# Residue replacements in a nanobody against a Shewanellaceae recombinase

The target is a recombinase from Shewanellaceae, possibly a single domain of it.

Target sequence: MIEEELTEQQLENLKEENDSLLKEFEEWLLATGLKQTTVNTHVSNVEFFVNDYLLAYDGVRPEDGIDEISYFMGSWFIRKALWASIGSLKSNAASFKKFYTFLYEKGLIGSEDLETLKQTIKLGMTDWLDELEDCDSLSDDFF

Starting nanobody (VHH), numbered sequentially along the chain: DVQLVESGGGLVQPGGSLRLSCAASESGFRLYALAWYRQGPGEQRELVAVILTSGSIEYADSVKGRFTISRDNAKNMVYLLMSNLRPEDTAVYYCNRWFGPPWGQGTQVTVSS

Predicted starting complex, target first:
């Protein structure tokens, strides 16, 4: 056995850490002058990514989640999220850039990690939008 | 590993209602998004409703306004209340963690006059 699955208690602890971090993120966003409705959208987008995707699969911490962005945005979200759309994909991208900037300012990631996140989104976005459009054109056949 | 067991299916007339239940065998239930899927005759399995760990809920357009998903974390249960049923709702219904397999046996819902 090289790797062991996290226990239920470990997952609960990570979720508590994530929820605390999301509360700090909300406060950080408000301090930048954004309206509460916009803040709610960013927090909701990030909460889904860190709790329903990163934590739920392998217990991946938010600061270690940058490598998961491309698969999440370009495949998993498009195929699994009922609300997936051009708008929600762009909204996710904006939210992730803000969140990882917040993590950088908090000292949880370095400048190279933040740049990697930004480049991943910049270079991938066109392909992700094309993939979404392909899935939508087939939606009437329900796959 | 979480085992999810579906129940509550049956034969119902158009316009009728059913409540499906899904029981989880393990603790940690509240840590996961939970979903109902269905697979009709000759069709691919499709997502019907999801309830996220935040409590947020999303529905497929085909069932919005007619179906209600809910969860009871204390009892490790998820439910799907189906109202105003139509023949096209005929399917085997599965509950699962939103992220896919393994699938249980499901519960058959048949809407027929």
């Amino acid at each position: 056995m090289i790797e062991e699955e996290l226990t239920e208690q470990q997952l609960e602890n990570l979720k508590e850490e994530n929820d605390s971090l999301l509360k700090e993120f909300e406060e950080w966003l408000l301090a930048t002058g954004l309206k509460q409705t916009t803040v709610n959208t960013h927090v909701s987008n990030v909460e889904f990514f860190v709790n329903d995707y990163l934590l739920a699969y392998d217990g991946v911490r938010p600061e270690d989640g940058i490598d998961e962005i491309s698969y999440f945005m370009g495949s998993w979200f498009i195929r699994k999220a009922l609300w997936a759309s051009i708008g929600s994909l762009k909204s996710n991208a904006a939210s992730f850039k803000k969140f990882y900037t917040f993590l950088y300012e908090k000292g949880l990631i370095g400048s190279e990690d933040l740049e990697t996140l930004k480049q991943t989104i910049k270079l991938g976005m066109t392909d992700w939008l094309d993939e979404l459009e392909d899935c939508d054109s087939l939606s009437d056949d329900f796959f | 590993d979480v085992q999810l067991v579906e129940s509550g299916g049956g034969l119902v007339q158009p316009g009728g209602s059913l409540r499906l239940s899904c029981a989880a065998s393990e603790s940690g239930f509240r840590l996961y998004a939970l979903a109902w899927y269905r697979q009709g005759p000759g069709e691919q399995r499709e997502l019907v409703a999801v309830i996220l760990t935040s409590g947020s809920i999303e529905y497929a357009d085909s069932v919005k306004g007619r179906f209600t998903i809910s969860r009871d974390n204390a009892k490790n249960m998820v439910y799907l209340l189906m109202s105003n049923l139509r023949p096209e709702d005929t399917a085997v219904y599965y509950c699962n963690r939103w992220f896919g397999p393994p699938w249980g046996q499901g519960t058959q819902v048949t809407v027929s006059s």

All structures and binding outcomes described here are computer predictions, not measurements.

## Step 1: W98L

The first replacement exchanges Trp98, in the binder's CDR3, for leucine. The starting design has no reliably modelled position on the target, so the tryptophan has no known partners.

Predicted affinity rises. Leu98 lies against the target's helical residues Trp76 and Lys80, and its backbone hydrogen-bonds to Lys80. The smaller, still hydrophobic side chain probably fits between the indole and the lysine's aliphatic stem more easily than tryptophan can. This variant becomes the parent, the best design so far, on which the next replacements are made and against which they are judged.

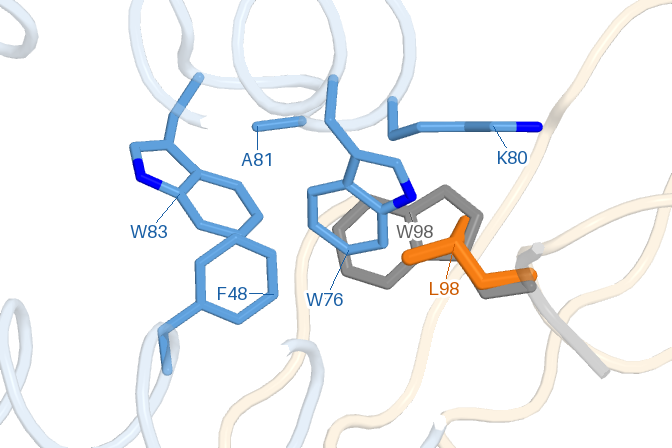
W98L, with the old side chain in gray, the new one in orange and target residues, including Phe48, Trp76 and Lys80, in blue. Dashes in these pictures mark polar contacts in a single prediction; some don't hold up in repeat predictions, and the text doesn't count them.

## Step 2: R30V and L52S

The binder's Arg30, in CDR1, becomes valine, and Leu52, in CDR2, becomes serine. In the parent, the arginine rests against target Glu12 and the leucine against target Phe48 and Asp52.

Computed binding goes down sharply, and the model no longer places the nanobody with confidence. The pair removes a positive charge beside an acidic residue and a hydrophobic group beside an aromatic ring. Either could be responsible, and neither replacement is kept.

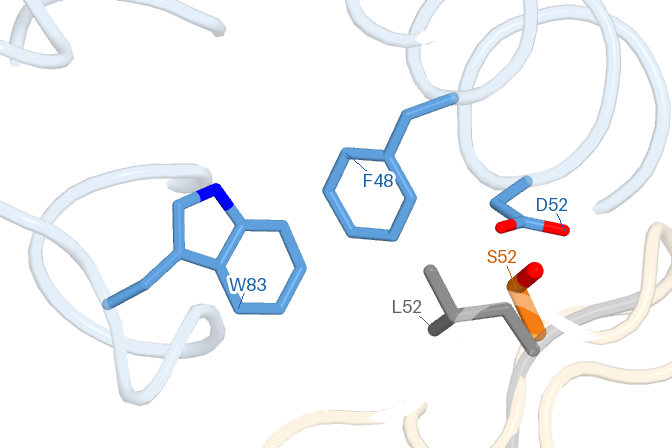
L52S beside target Phe48, Asp52 and Trp83.

## Step 3: S54R

Arginine replaces the binder's Ser54, a CDR2 residue that contacts Glu47 on a target helix.

The variant is predicted to bind far more weakly, with no dependable binding arrangement. Although arginine could in principle pair with the glutamate, its length and bulk may be too much for a site that accommodates serine. The parent stands.

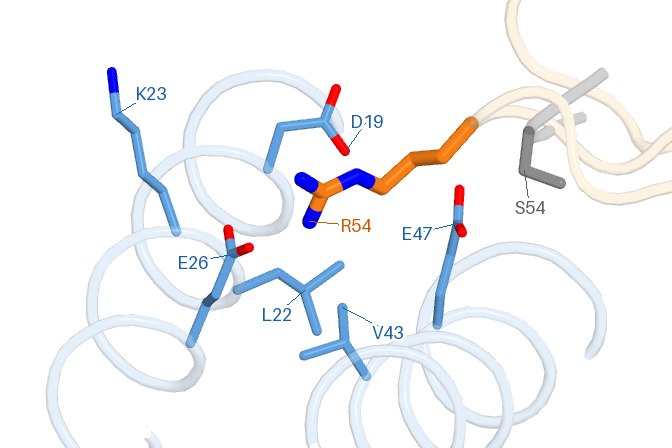
S54R with nearby target residues, including Asp19, Glu26, Val43 and Glu47.

## Step 4: R30S

Here the binder's Arg30 alone is changed, to serine, shortening the side chain that meets target Glu12.

The result is a large predicted loss, and the nanobody's placement becomes uncertain. This parent appears to depend on a long, positively charged residue near Glu12, which could also account for the result of step 2. Arg30 is retained.

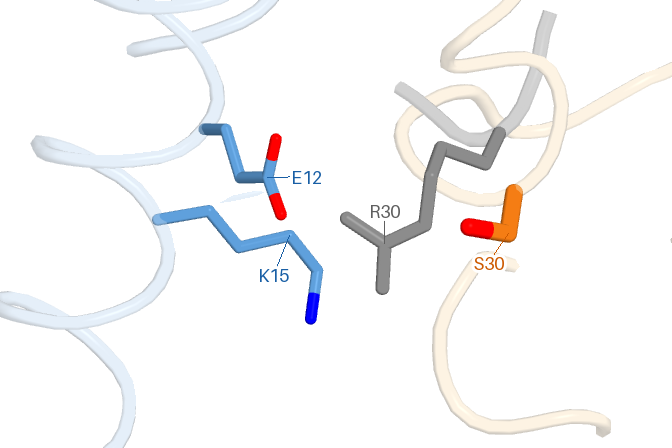
R30S near target Glu12 and Lys15.

## Step 5: L52I and S54Y

Both replacements lie in the binder's CDR2. Leu52, which contacts target Phe48 and Asp52, becomes isoleucine, while Ser54, next to target Glu47, becomes tyrosine.

Predicted affinity falls steeply, and no trustworthy complex emerges. Tyrosine may crowd position 54, as arginine seems to, but isoleucine also alters the shape presented to Phe48. The two effects cannot be separated, and both replacements are dropped.

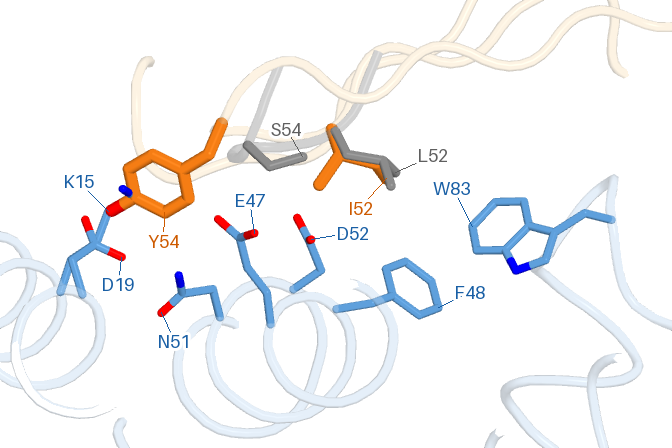
L52I and S54Y laid onto the parent's pose, with target residues including Glu47, Phe48, Asn51 and Asp52.

## Step 6: G28L and L31H

In the binder's CDR1, Gly28 becomes leucine and Leu31 becomes histidine. The glycine's backbone hydrogen-bonds to target Glu8, and Leu31 sits against Leu11 and Glu12 on the same helix.

This design is predicted to bind much more weakly, and its position on the target is unresolved. A polar imidazole may be a poor partner for Leu11, or a bulky side chain at position 28 may disturb the loop. The parent is unchanged.

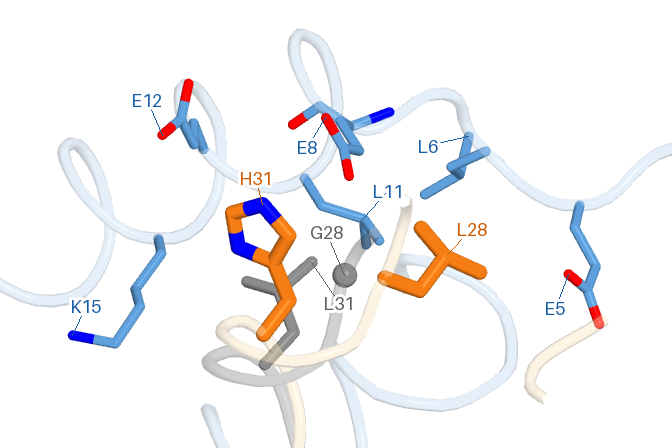
G28L and L31H near target Glu8, Leu11, Glu12 and Lys15.

## Step 7: L52I and T53S

Isoleucine again replaces the binder's Leu52, the neighbor of target Phe48 and Asp52, this time with serine in place of Thr53. That CDR2 threonine nestles against Asp52 and hydrogen-bonds to it through both backbone and side chain.

Computed binding goes down. Ser53 preserves the hydrogen bonds and Ile52 still meets Phe48, but neither keeps the close packing against Asp52. Hydrogen bonding alone therefore seems insufficient here, and the fit of the surrounding carbon atoms probably matters too. The pair is not carried forward.

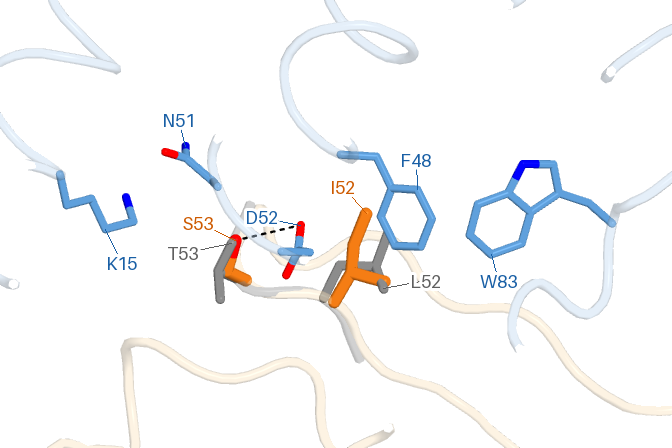
L52I and T53S with target Phe48, Asn51, Asp52 and Trp83.

## Step 8: F99L

The binder's Phe99, in CDR3, lies against target Ala56, Tyr57 and Trp76. It is replaced by leucine.

A large predicted loss follows, with no well-defined complex. Leucine may fail to reproduce the flat ring's contacts while offering nothing in their place, so hydrophobic character by itself does not appear to satisfy this site. The parent keeps Phe99.

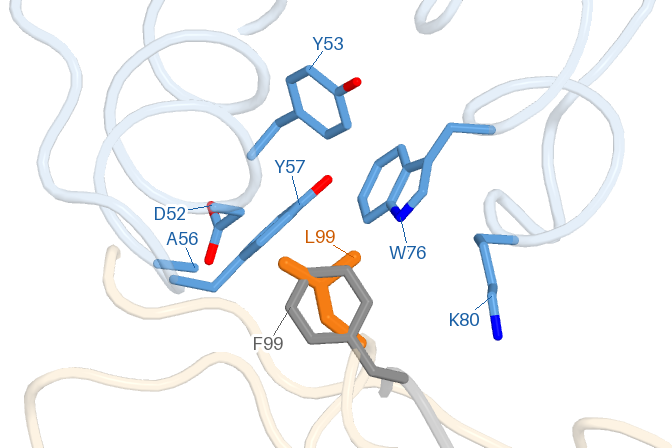
F99L with target residues including Ala56, Tyr57 and Trp76.

## Step 9: S54T

Threonine replaces the binder's Ser54, keeping a hydroxyl near target Glu47 and adding a methyl group.

Predicted affinity falls a long way, and the model cannot settle on a placement. Arginine, tyrosine and threonine are all larger than serine, and each accompanies a large predicted loss. This suggests a tight space or a loop conformation sensitive to substitution, although no contacts are available to confirm either. Ser54 stays.

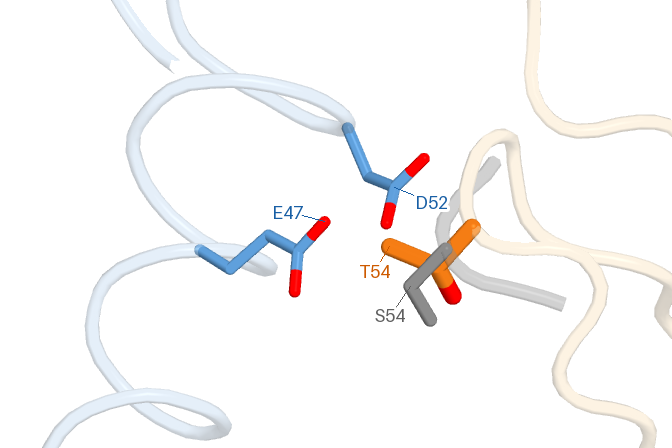
S54T near target Glu47 and Asp52.

## Step 10: T53D and Y59E

Two acidic residues enter the binder's CDR2. Aspartate replaces Thr53, the hydrogen-bonding partner of target Asp52, and glutamate replaces Tyr59, which only grazes Leu82 in a target loop.

The variant is predicted to bind far more weakly and cannot be positioned reliably. Repulsion between the new aspartate and target Asp52 is a likely cause, although Y59E may contribute. Neither replacement is adopted.

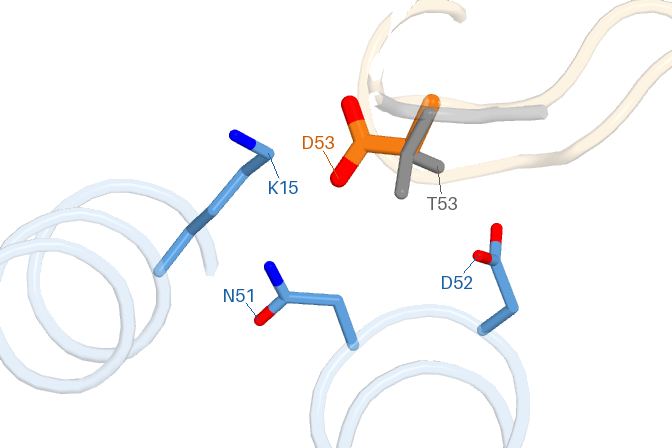
T53D laid onto the parent's pose, with target Lys15, Asn51 and Asp52.

## Step 11: S56K and F99T

Lysine replaces the binder's Ser56, a CDR2 residue with no persistent target contact. Threonine replaces Phe99, whose ring touches target Ala56, Tyr57 and Trp76.

Computed binding goes up markedly. Thr99 lies against Tyr57 and hydrogen-bonds to it through its backbone, while Lys56 brushes target Ser44 and Trp83. In the binder's framework, Tyr37 gains a hydrogen bond to target Lys80.

Threonine, being smaller than either phenylalanine or leucine, may let CDR3 settle closer, and lysine's charge may suit this generally acidic target. Because the replacements arrive together, neither can be given the credit. The variant becomes the new parent.

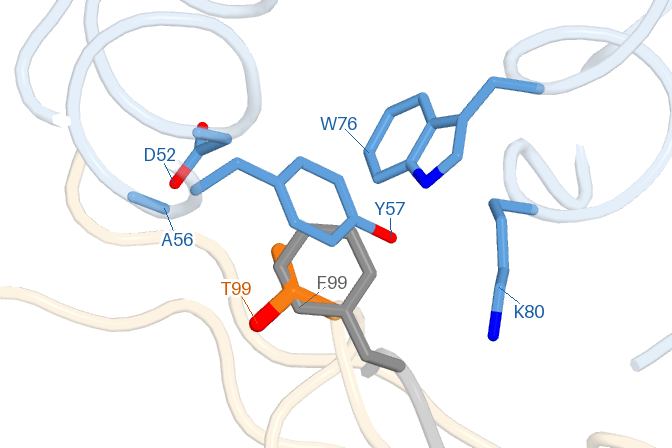
F99T with target residues including Ala56, Tyr57, Trp76 and Lys80.

## Step 12: L31F and K56V

The binder's Leu31, in contact with target Leu11 and Glu12, becomes phenylalanine. Lys56, at the margin of target Ser44 and Trp83, becomes valine.

Predicted affinity falls. Phe31 keeps the leucine's partners and also reaches target Glu8 and Lys15, but the backbone hydrogen bond from binder Gly28 to Glu8 disappears, and Val56 makes no lasting contact. The larger ring may displace CDR1, or the lysine's reach and charge may be missed. Broader contact at one position does not ensure a predicted gain, and the parent stands.

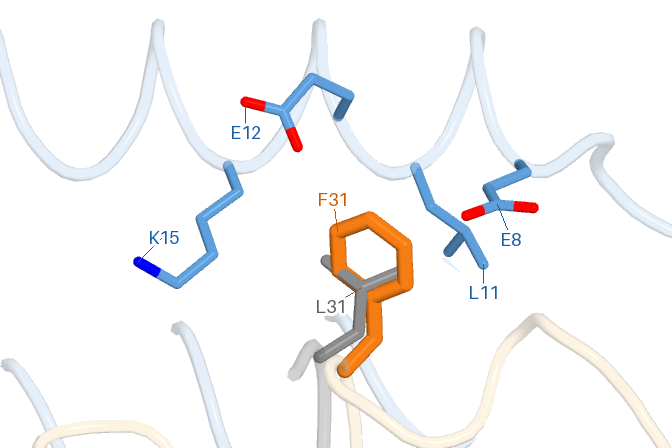
L31F against target Glu8, Leu11, Glu12 and Lys15.

## Step 13: L34M and E58H

Methionine replaces the binder's Leu34, a CDR1 residue that does not consistently touch the target. Histidine replaces Glu58, in CDR2, which rests on the target's loop residues Leu82 and Trp83.

This design is predicted to bind more tightly. His58 has the same partners as the glutamate, and Met34 remains out of contact, so the contacts alone do not explain the difference. A largely neutral ring plausibly suits this hydrophobic patch better than a carboxylate does, though Met34 could act indirectly within the nanobody. Both replacements pass into the new parent.

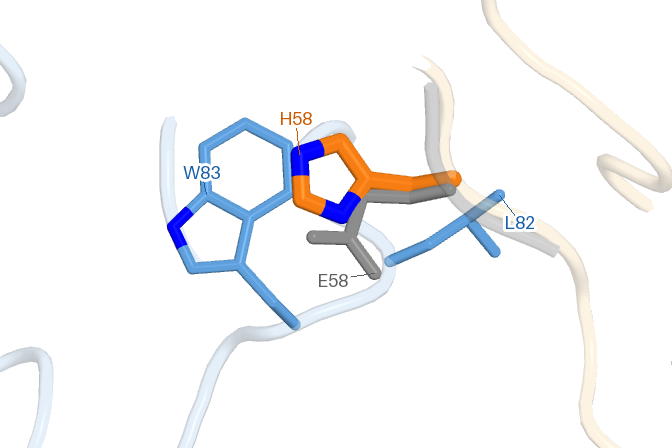
E58H beside target Leu82 and Trp83.

## Step 14: G28N and F29I

In the binder's CDR1, asparagine replaces Gly28, which now has only a marginal contact with target Glu8. Isoleucine replaces Phe29, which has no stable target partner.

Predicted affinity is essentially unchanged. Asn28 forms a backbone hydrogen bond to Glu8, and Ile29 does not engage the target. A bond at this probably exposed edge may add little, since it must compete with water. The parent is retained.

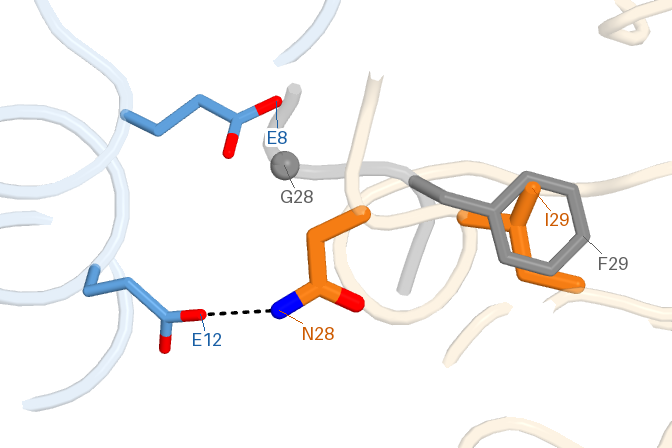
G28N and F29I near target Glu8 and Glu12.

## Step 15: G28N

Asparagine now replaces the binder's Gly28 alone, at the fringe of target Glu8.

Computed binding again holds level. Asn28 leans against Glu8, this time without the backbone hydrogen bond. The similar outcomes with and without F29I suggest that neither replacement matters much in this parent, which keeps its glycine.

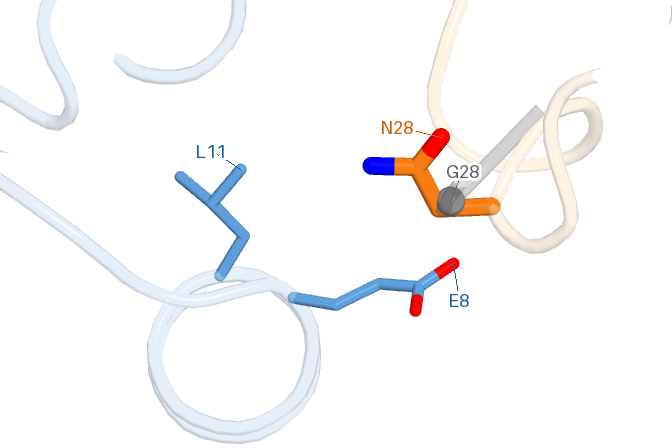
G28N beside target Glu8 and Leu11.

## Step 16: R30S

Serine is tried again in place of the binder's Arg30, which in the current parent forms a salt bridge with target Glu12.

The variant is predicted to bind about as tightly as the parent, even though Ser30 has no sustained target contact. The same replacement causes a large predicted loss in step 4. The replacements adopted since then probably secure the nanobody well enough that it no longer depends on this charge pair. With no predicted gain, Arg30 stays.

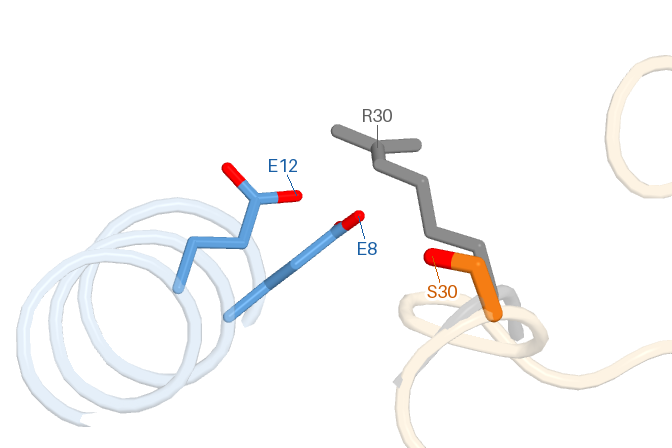
R30S near target Glu8 and Glu12.

## Step 17: L52M

Methionine replaces the binder's Leu52, which now lies against target Phe48 and Trp83.

Predicted affinity falls sharply. Met52 touches the same aromatic residues, and binder Val50 gains a contact with target Leu82, so the contacts give no direct explanation. Leucine's branched shape may fit more snugly than a flexible, linear chain. This reading agrees with the predicted losses of the serine and isoleucine variants, although those carry other replacements as well. Leu52 is kept.

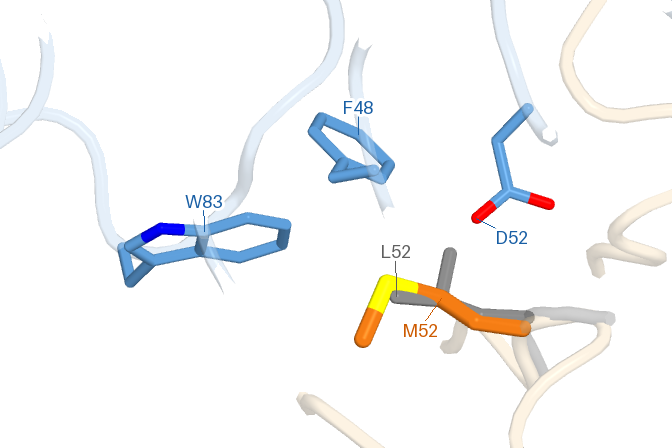
L52M with target Phe48, Asp52 and Trp83.

## The resulting design

The best design is the parent established in step 13, carrying L34M, S56K, E58H, W98L and F99T. It is predicted to bind far more tightly than the starting nanobody, and its interface is modelled with confidence.

Final sequence: DVQLVESGGGLVQPGGSLRLSCAASESGFRLYAMAWYRQGPGEQRELVAVILTSGKIHYADSVKGRFTISRDNAKNMVYLLMSNLRPEDTAVYYCNRLTGPPWGQGTQVTVSS

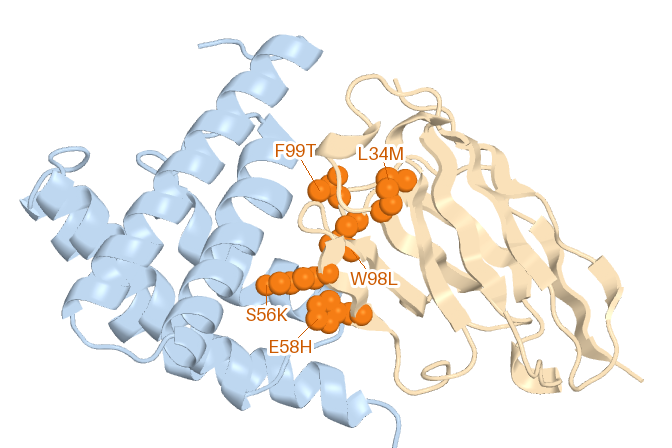
The whole final complex, with the target in pale blue, the binder in pale orange and side chains that differ from the start as orange spheres.

## What the predictions favor on this target

The modelled interface centers on the target's Phe48, Trp76, Lys80, Leu82 and Trp83. Here the predictions favor leucine at binder position 98, against Phe48, Trp76 and Lys80, and leucine at 52, against Phe48 and Trp83. His58, adopted together with Met34, covers Leu82 and Trp83. The framework contributes as well, with Tyr37 hydrogen-bonding to Lys80 and Leu47 contacting Lys80 and Leu82.

Around this center, the predictions favor small hydroxyl-bearing residues on the binder: threonine at 53 to hydrogen-bond to target Asp52, serine at 54, and threonine at 99 beside target Tyr57. The last is supported only in combination with Lys56, which in the final model hydrogen-bonds to target Ser44. In CDR1, Leu31 meets target Leu11, Glu12 and Lys15, and Tyr32 meets target Ala56. Arg30 pairs with target Glu12 but appears dispensable in the final design, and positions 28 and 29 tolerate asparagine and isoleucine.

The predictions argue against enlarging binder Ser54, exchanging Leu52 even for a similar hydrophobic residue, and placing tryptophan at 98 or leucine at 99. With less certainty, since these replacements come in pairs, they also disfavor an acidic residue facing target Asp52 and a ring at binder position 31.